# Nanobody mutations at the surface of a ParB-like nuclease family protein

The site on this ParB-like nuclease family protein from Pseudomonadota posed a mixed chemical problem. Its strands and loops presented leucine, isoleucine and proline side chains alongside an arginine, an aspartate and polar backbone groups. A binder had to cover the nonpolar surface while accommodating these polar neighbours.

Target sequence: MSSVELMAVDDLRPTEWIKKRRAARLAHTIESSGIWRCPICIEAESLFVMDGHHRLEVAKMLGLLRVPVLRLSYNDIPVISRKSGFNVTPDQLRERAAKGLLYPYKTTRHLFPAGLVACQVPITLLRQPADTIRQAA

Starting nanobody (VHH): QVQLQESGGGLVQAGGSLRLSCAASGTLVSLITIGWYRQAPGKQREWVAGIEPDGFTGYADFVKGRFTISRDNAKNTVFLQMNSLKPEDTAVYYCNRIGYSGVLKRSPWGKGTQVTVSS

Co-folded model of the target and the binder:
């Protein structure tokens, strides 16, 4: 079973530009609830973002050290381009993420399996590095 | 257990049309992401089109607007409307859940439905 794990914000590599106003509205929602509910979907080996670019920006805006993620592989997950003129393949996503060459907003689209795991992670936990989290007795 | 059964294939001349059906049991087609795939002899199975529970549809680049995936929840069936067929579309067509290894398992692959496009 794939499970949600916490990963350092700085390890994740975006692949698309975001809209700052949309990220700011989402940041307000997450901060007000205090709960992170939707993990960021990332490619398991290269750690580039498949879905959740605005949530990654929110993590940076809120000063979080970690975020909940789902690590996925491209064995059976299709990806397409929403825009003509862009080549969107797993190899191109990996290359662009490594070079910091982001696609325009809403260029890539993955078709994920239904039923990906959600979470309810307090954002106060996400402000802590992994090595400072006390083992609860 | 989720089972998906393909039907609707046949022999058609180039430029013609076929509609394939993917009938589901053990689940509702509205709750899973379903893809159509095809495999020509000697080639790897390749993704053709997909439909998500929320109704989003996606297509491989080679489709070029010729195919349309759709869903009929009352019949619990997903369709692939194939227009402007070409000989290179000749293949066995399969439907299955979109999944990834070890977590959200696919159904076993069915027998598929043969589509043969003559020139």
């Amino acid at each position: 079973m794939s499970s949600v794990e916490l990963m350092a914000v700085d390890d994740l590599r975006p692949t698309e530009w975001i809209k700052k106003r949309r990220a700011a509205r989402l940041a307000h929602t997450i901060e007000s609830s205090g709960i992170w509910r939707c993990p960021i979907c990332i490619e398991a080996e290269s750690l580039f973002v498949m879905d959740g670019h605005h949530r990654l920006e929110v993590a940076k805006m809120l000063g979080l050290l970690r975020v909940p993620v789902l690590r996925l592989s491209y064995n059976d997950i299709p990806v397409i381009s929403r825009k003509s003129g862009f080549n969107v393949t797993p190899d191109q996503l990996r290359e662009r993420a490594a070079k910091g060459l982001l696609y325009p907003y809403k260029t890539t689209r993955h078709l994920f399996p239904a039923g990906l795991v959600a979470c309810q992670v307090p954002i106060t936990l996400l402000r802590q590095p992994a090595d400072t989290i006390r083992q609860a007795a | 257990q989720v089972q998906l059964q393909e039907s609707g294939g046949g022999l058609v001349q180039a430029g013609g049309s076929l509609r394939l059906s993917c009938a589901a049991s053990g689940t509702l087609v509205s709750l899973i992401t379903i893809g159509w795939y095809r495999q020509a002899p000697g080639k790897q199975r390749e993704w053709v089109a997909g439909i998500e529970p929320d109704g989003f549809t996606g297509y491989a680049d080679f489709v070029k607007g010729r195919f349309t995936i759709s869903r009929d929840n009352a019949k619990n069936t997903v369709f692939l409307q194939m227009n402007s067929l070409k000989p290179e579309d000749t293949a066995v067509y399969y439907c299955n859940r979109i999944g990834y290894s070890g977590v959200l398992k696919r159904s076993p692959w069915g027998k598929g439905t043969q589509v043969t496009v003559s020139s």

All structures and changes in binding came from prediction, not from experiment. Residues were numbered sequentially along each chain, without an antibody scheme. In each round, a script mutated the working design, meaning the best nanobody so far. Mutated residues belonged to the binder, and the residues they contacted to the target.

1. Ile98Trp/Gly99Tyr altered CDR3, where Ile98 rested against Pro78 and Leu111, and Gly99 grazed Asp76, Ile77 and Pro113. Predicted affinity was far lower than for the starting design. No reliable binding pose emerged, possibly because two large aromatic rings could not fit there.

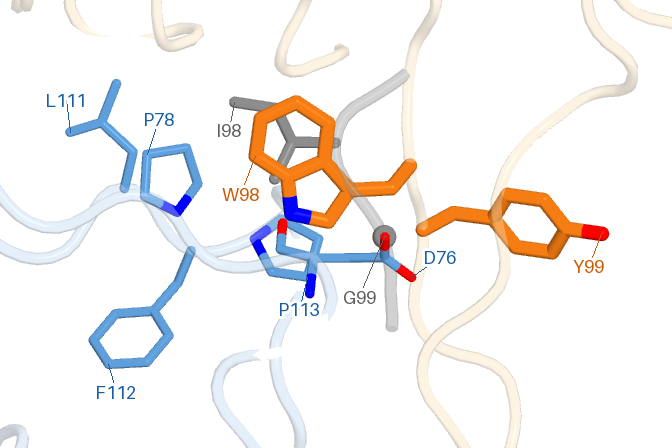
Ile98Trp/Gly99Tyr, with old side chains in gray, new ones in orange, and target Asp76, Pro78, Leu111, Phe112 and Pro113 in blue. These views use one predicted model apiece and draw its polar contacts as dashes; the text counts only contacts that most of the models share.

2. Ser101Thr/Gly102Pro changed CDR3 residues at the interface margin: Ser101 brushed Asn75, and Gly102 had no persistent contact. The variant ranked far lower and could not be placed with confidence. The sparse original contacts did not explain this, although proline may have distorted the loop.

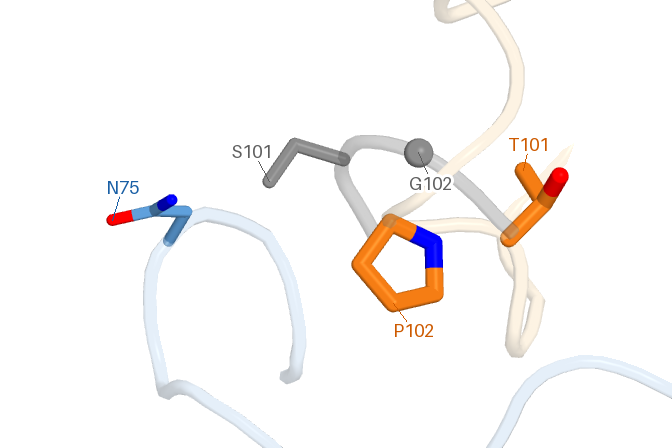
Ser101Thr/Gly102Pro overlaid on the earlier pose, with target Asn75.

3. Glu52Gln/Leu104Pro involved two loops. In CDR2, Glu52 formed a salt bridge with Arg109, touched Leu111 and hydrogen-bonded to the Phe112 backbone; in CDR3, Leu104 lay against Pro113. The variant was predicted to bind better and became the working design. Gln52 exchanged the salt bridge for a hydrogen bond and kept its other contacts, Pro104 still met Pro113, and binder Tyr100 gained contact with target Ser2. A neutral amide may have been easier to bury, or proline may have stiffened CDR3.

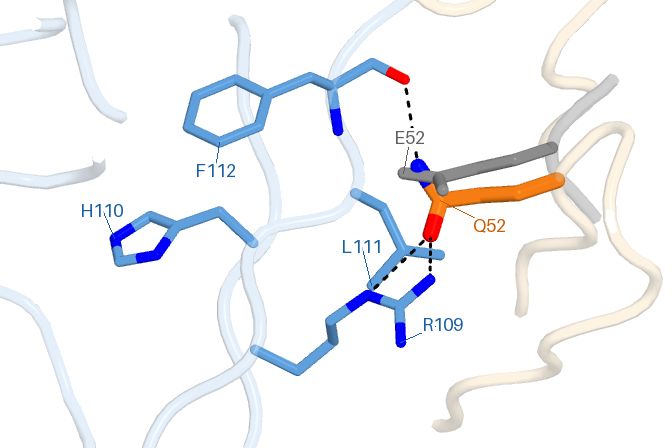
Glu52Gln with target Arg109, His110, Leu111 and Phe112.

4. Leu31Arg/Val103Gly replaced a CDR1 leucine that skimmed Ala114 and a CDR3 valine in faint contact with Pro113 and Val117. Predicted affinity was higher, and both mutations were carried forward. Arg31 still only skimmed Ala114, and Gly103 had no steady partner, so their contacts offered no explanation. Removing two peripheral hydrophobic side chains may have contributed.

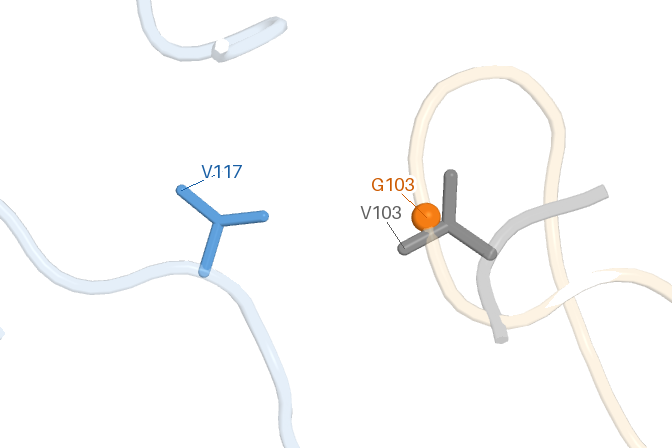
Val103Gly with target Val117.

5. Gly50His/Tyr100Lys spanned CDR2 and CDR3. Gly50 lightly touched Leu111, while Tyr100 now lay against Leu70, Leu72, Pro113 and Leu116 and hydrogen-bonded to the Val117 backbone. The pair was expected to hurt binding greatly, and no dependable pose was found. Lysine's charge probably suited that nonpolar patch poorly, and histidine may have crowded target Leu111.

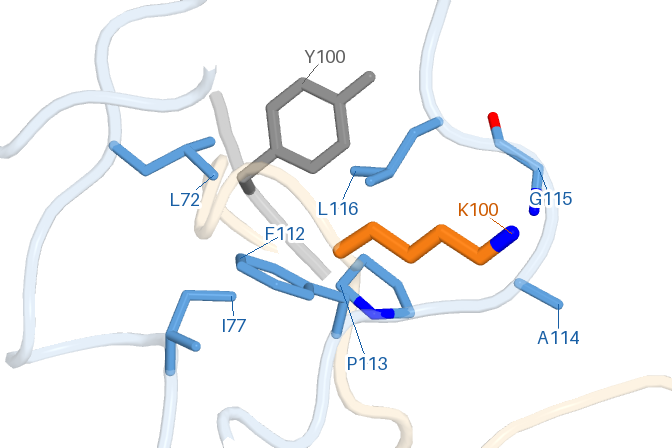
Tyr100Lys overlaid on the earlier pose, with target residues including Leu72, Pro113 and Leu116.

6. Arg31Lys/Gly50Ala made conservative changes to residues that grazed Ala114 and Leu111, respectively. This variant ranked lower. Both light contacts persisted, leaving the cause unclear.

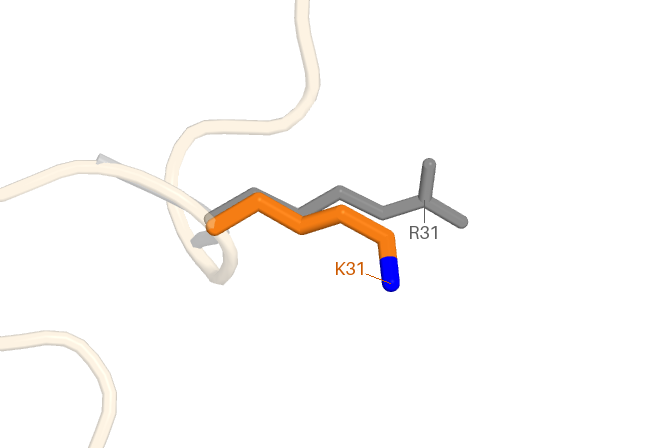
Arg31Lys, with no target residue near enough to be drawn.

7. Gly50Glu/Ile51Phe changed adjacent CDR2 residues, each in marginal contact with Leu111. The nanobody was predicted to bind far worse, and its placement was uncertain. Glutamate may have brought charge too near the target leucine, or phenylalanine may have disturbed the nanobody's own packing.

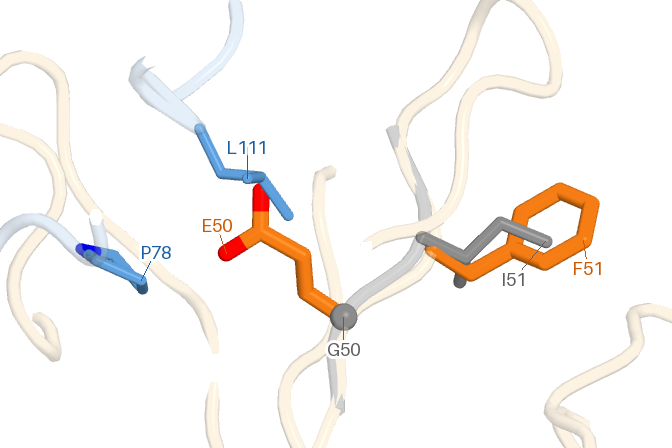
Gly50Glu/Ile51Phe overlaid on the earlier pose, with target Pro78 and Leu111.

8. Gln52Glu/Pro104Tyr replaced the glutamine that engaged Arg109, Leu111 and the Phe112 backbone, and the proline resting on Pro113. Predicted affinity was lower. Glu52 regained the Arg109 salt bridge and kept Leu111 but lacked the backbone hydrogen bond, while Tyr104 merely brushed Ala114. Either the lost bond or the lost proline packing may have mattered, although glutamate had made that bond in the starting design.

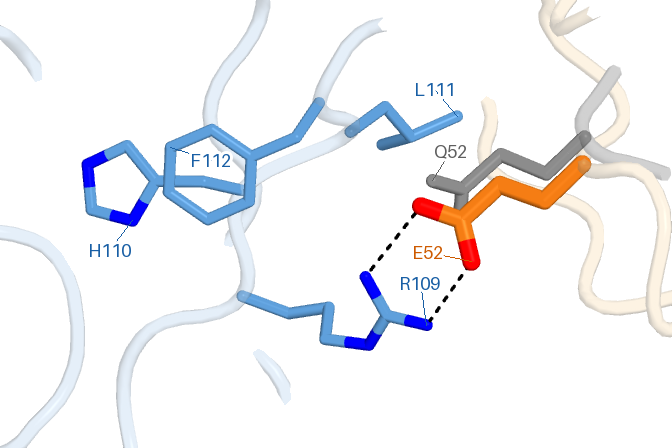
Gln52Glu with target Arg109, His110, Leu111 and Phe112.

9. Phe56Leu/Tyr100Gly substituted two aromatic residues. Phe56 in CDR2 covered Ile80, Arg109 and Leu111, and Tyr100 occupied the leucine-rich patch and bonded to the Val117 backbone. The variant ranked far lower, with no trustworthy pose. The smaller residues presumably buried too little nonpolar surface.

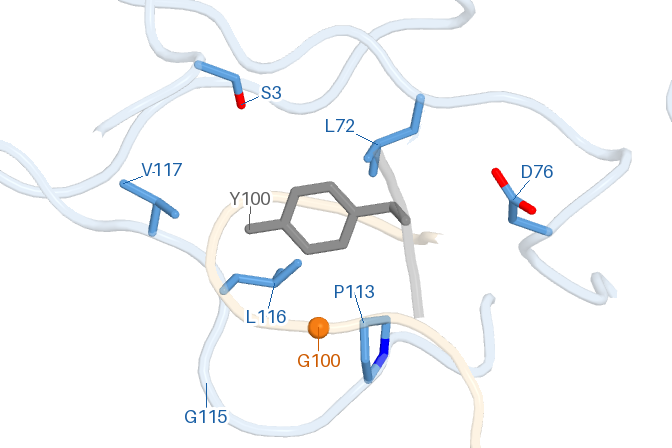
Tyr100Gly overlaid on the earlier pose, with target residues including Leu72, Pro113, Leu116 and Val117.

10. Phe56Arg/Ile98Val changed the ring over Ile80, Arg109 and Leu111, and the isoleucine that now contacted Pro78 and Pro113. Predicted affinity was much lower. Val98 retained both prolines. Arg56 kept Arg109 but lost Ile80 and Leu111, and its positive charge lay near target Arg82 and Arg109. Repulsion and lost packing likely outweighed a new hydrogen bond between the binder's Thr57 backbone and target Arg109.

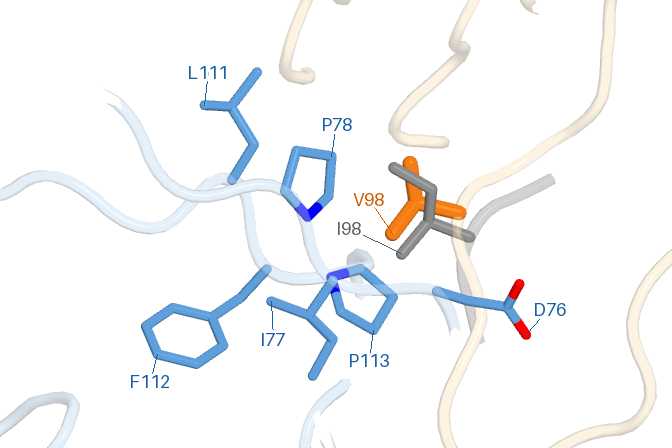
Ile98Val with target residues including Pro78, Leu111 and Pro113.

11. Tyr59Arg/Gly99Leu altered a CDR2 tyrosine that grazed Ile80 and the glycine beside Asp76, Ile77 and Pro113. The mutations were expected to hurt binding. Their light contacts remained, and binder Asp54 gained a salt bridge with target Arg109. However, binder Ile98 lost target Pro113, and binder Tyr100 lost target Leu70 and its Val117 hydrogen bond, suggesting that CDR3 had shifted.

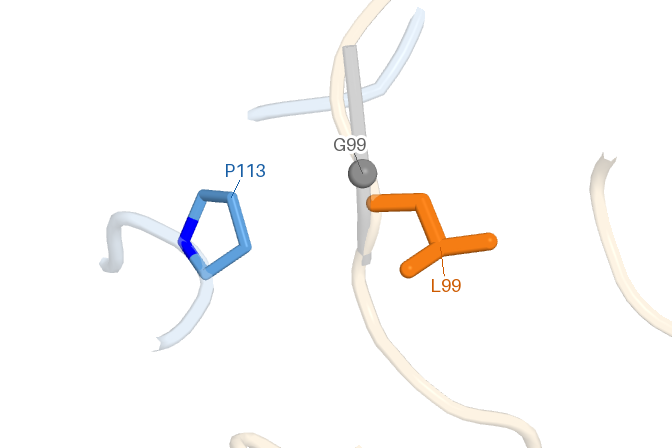
Gly99Leu with target Pro113.

12. Gly58Leu/Ile98Lys replaced a CDR2 glycine that skimmed Ile80 and Leu111, and the isoleucine against Pro78 and Pro113. The variant was predicted to bind far worse and gave no convincing complex. Leucine may have lacked room, and lysine's charge would probably have been costly to bury against the prolines.

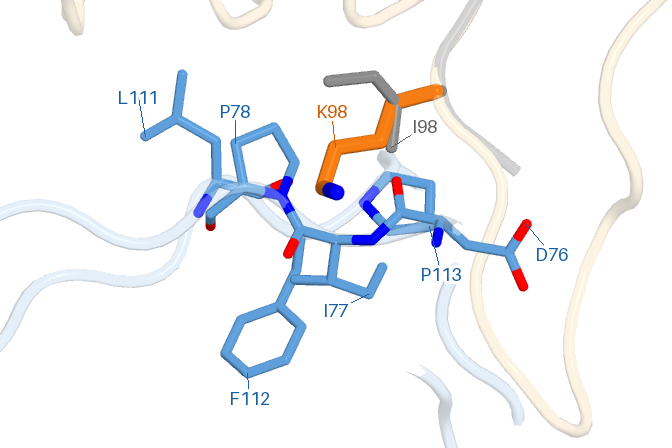
Ile98Lys overlaid on the earlier pose, with target residues including Pro78, Leu111 and Pro113.

13. Phe56Tyr/Gly99Ala added a hydroxyl to the ring covering Ile80, Arg109 and Leu111, and a methyl to the glycine near Asp76, Ile77 and Pro113. The result ranked lower. Tyr56 kept Ile80 and Arg109 but lost Leu111, whereas Ala99 made the same faint contacts as glycine. The hydroxyl may have displaced the ring, though an effect of alanine could not be excluded.

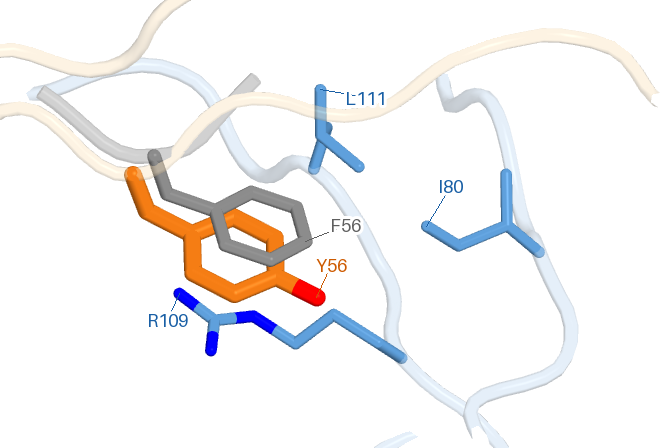
Phe56Tyr with target Ile80, Arg109 and Leu111.

14. Arg31Ser/Tyr100Phe shortened the residue brushing Ala114 and removed the hydroxyl from the tyrosine bonded to the Val117 backbone. Predicted affinity was far lower. Ser31 still brushed Ala114, and binder Asp54 formed a salt bridge with target Arg109. Phe100 kept the nonpolar contacts and added Ser2 and Asp76, but the hydrogen bond disappeared. That loss was a plausible cause, although it was not separated from the removal of Arg31.

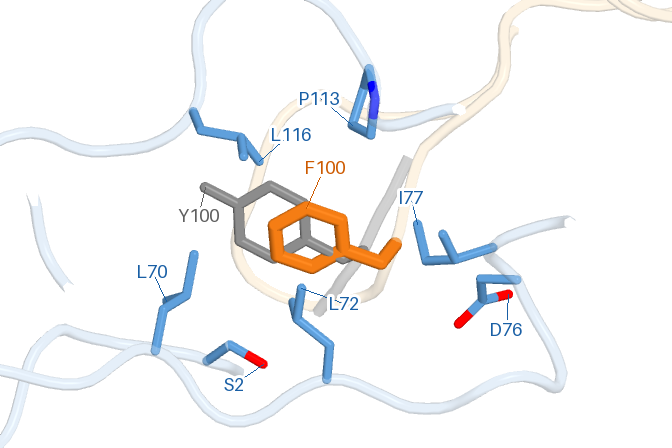
Tyr100Phe with target residues including Ser2, Leu70, Leu72, Asp76, Pro113 and Leu116.

15. Gln52Lys/Gly99Glu introduced charges where glutamine engaged Arg109, Leu111 and Phe112, and where glycine grazed Asp76, Ile77 and Pro113. The variant ranked far lower. Lys52 lost glutamine's interactions and placed a like charge near Arg109, which probably repelled it. Glu99 kept only light contacts, including the similarly acidic Asp76, and binder Tyr100 lost its hydrogen bond to target Val117.

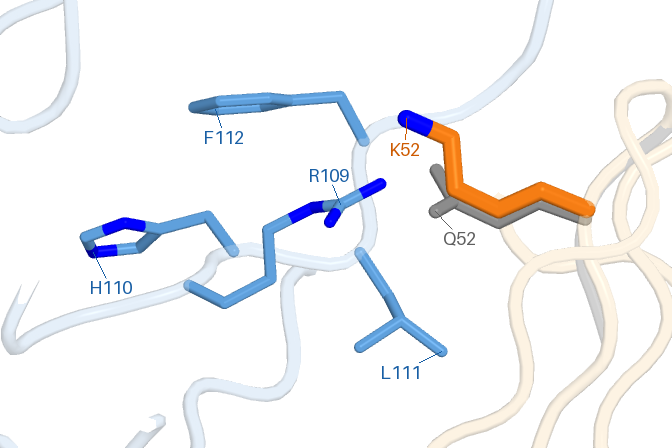
Gln52Lys with target Arg109, His110, Leu111 and Phe112.

The best design was the working design from round 4, carrying Leu31Arg/Glu52Gln/Val103Gly/Leu104Pro. It ranked far higher than the starting nanobody, and its interface was predicted with moderate confidence.

Final sequence: QVQLQESGGGLVQAGGSLRLSCAASGTLVSRITIGWYRQAPGKQREWVAGIQPDGFTGYADFVKGRFTISRDNAKNTVFLQMNSLKPEDTAVYYCNRIGYSGGPKRSPWGKGTQVTVSS

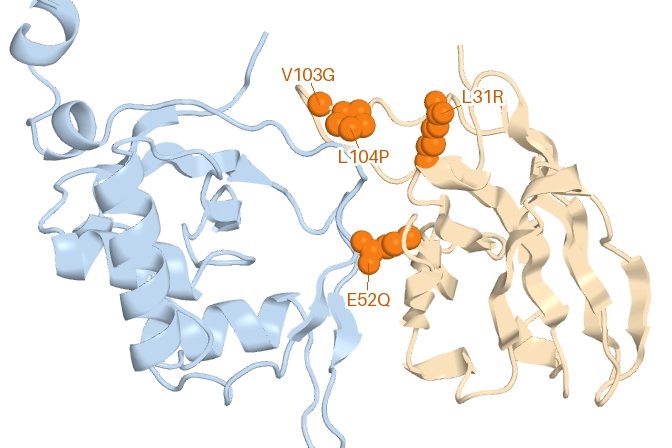
The final complex, with the target in pale blue, the binder in pale orange and side chains differing from the start as orange spheres.

The predictions favored a binder with nonpolar side chains over the target's leucines, isoleucine and prolines. Framework Trp47 covered target Pro78 and Ile80, Phe56 covered target Ile80, Arg109 and Leu111, and Ile98 and Pro104 met target Pro113. At binder position 100 they favored tyrosine, which combined a ring for the leucine-rich patch with a hydrogen bond to the target's Val117 backbone. At position 52, neutral glutamine bonded to both target Arg109 and the Phe112 backbone. Binder Thr33 also bonded to that backbone, and binder Arg106 paired with target Asp76, although these two, like Trp47, were never varied.

The predictions disfavored variants with positive charge at binder positions 52 or 56 near target Arg109, lysine at 98 or 100, or replacements for Arg31 or the glycines at 50, 58, 99 and 102. An added salt bridge to target Arg109 did not suffice to raise predicted affinity. Because mutations always came in pairs, each preference at a single position remained an inference.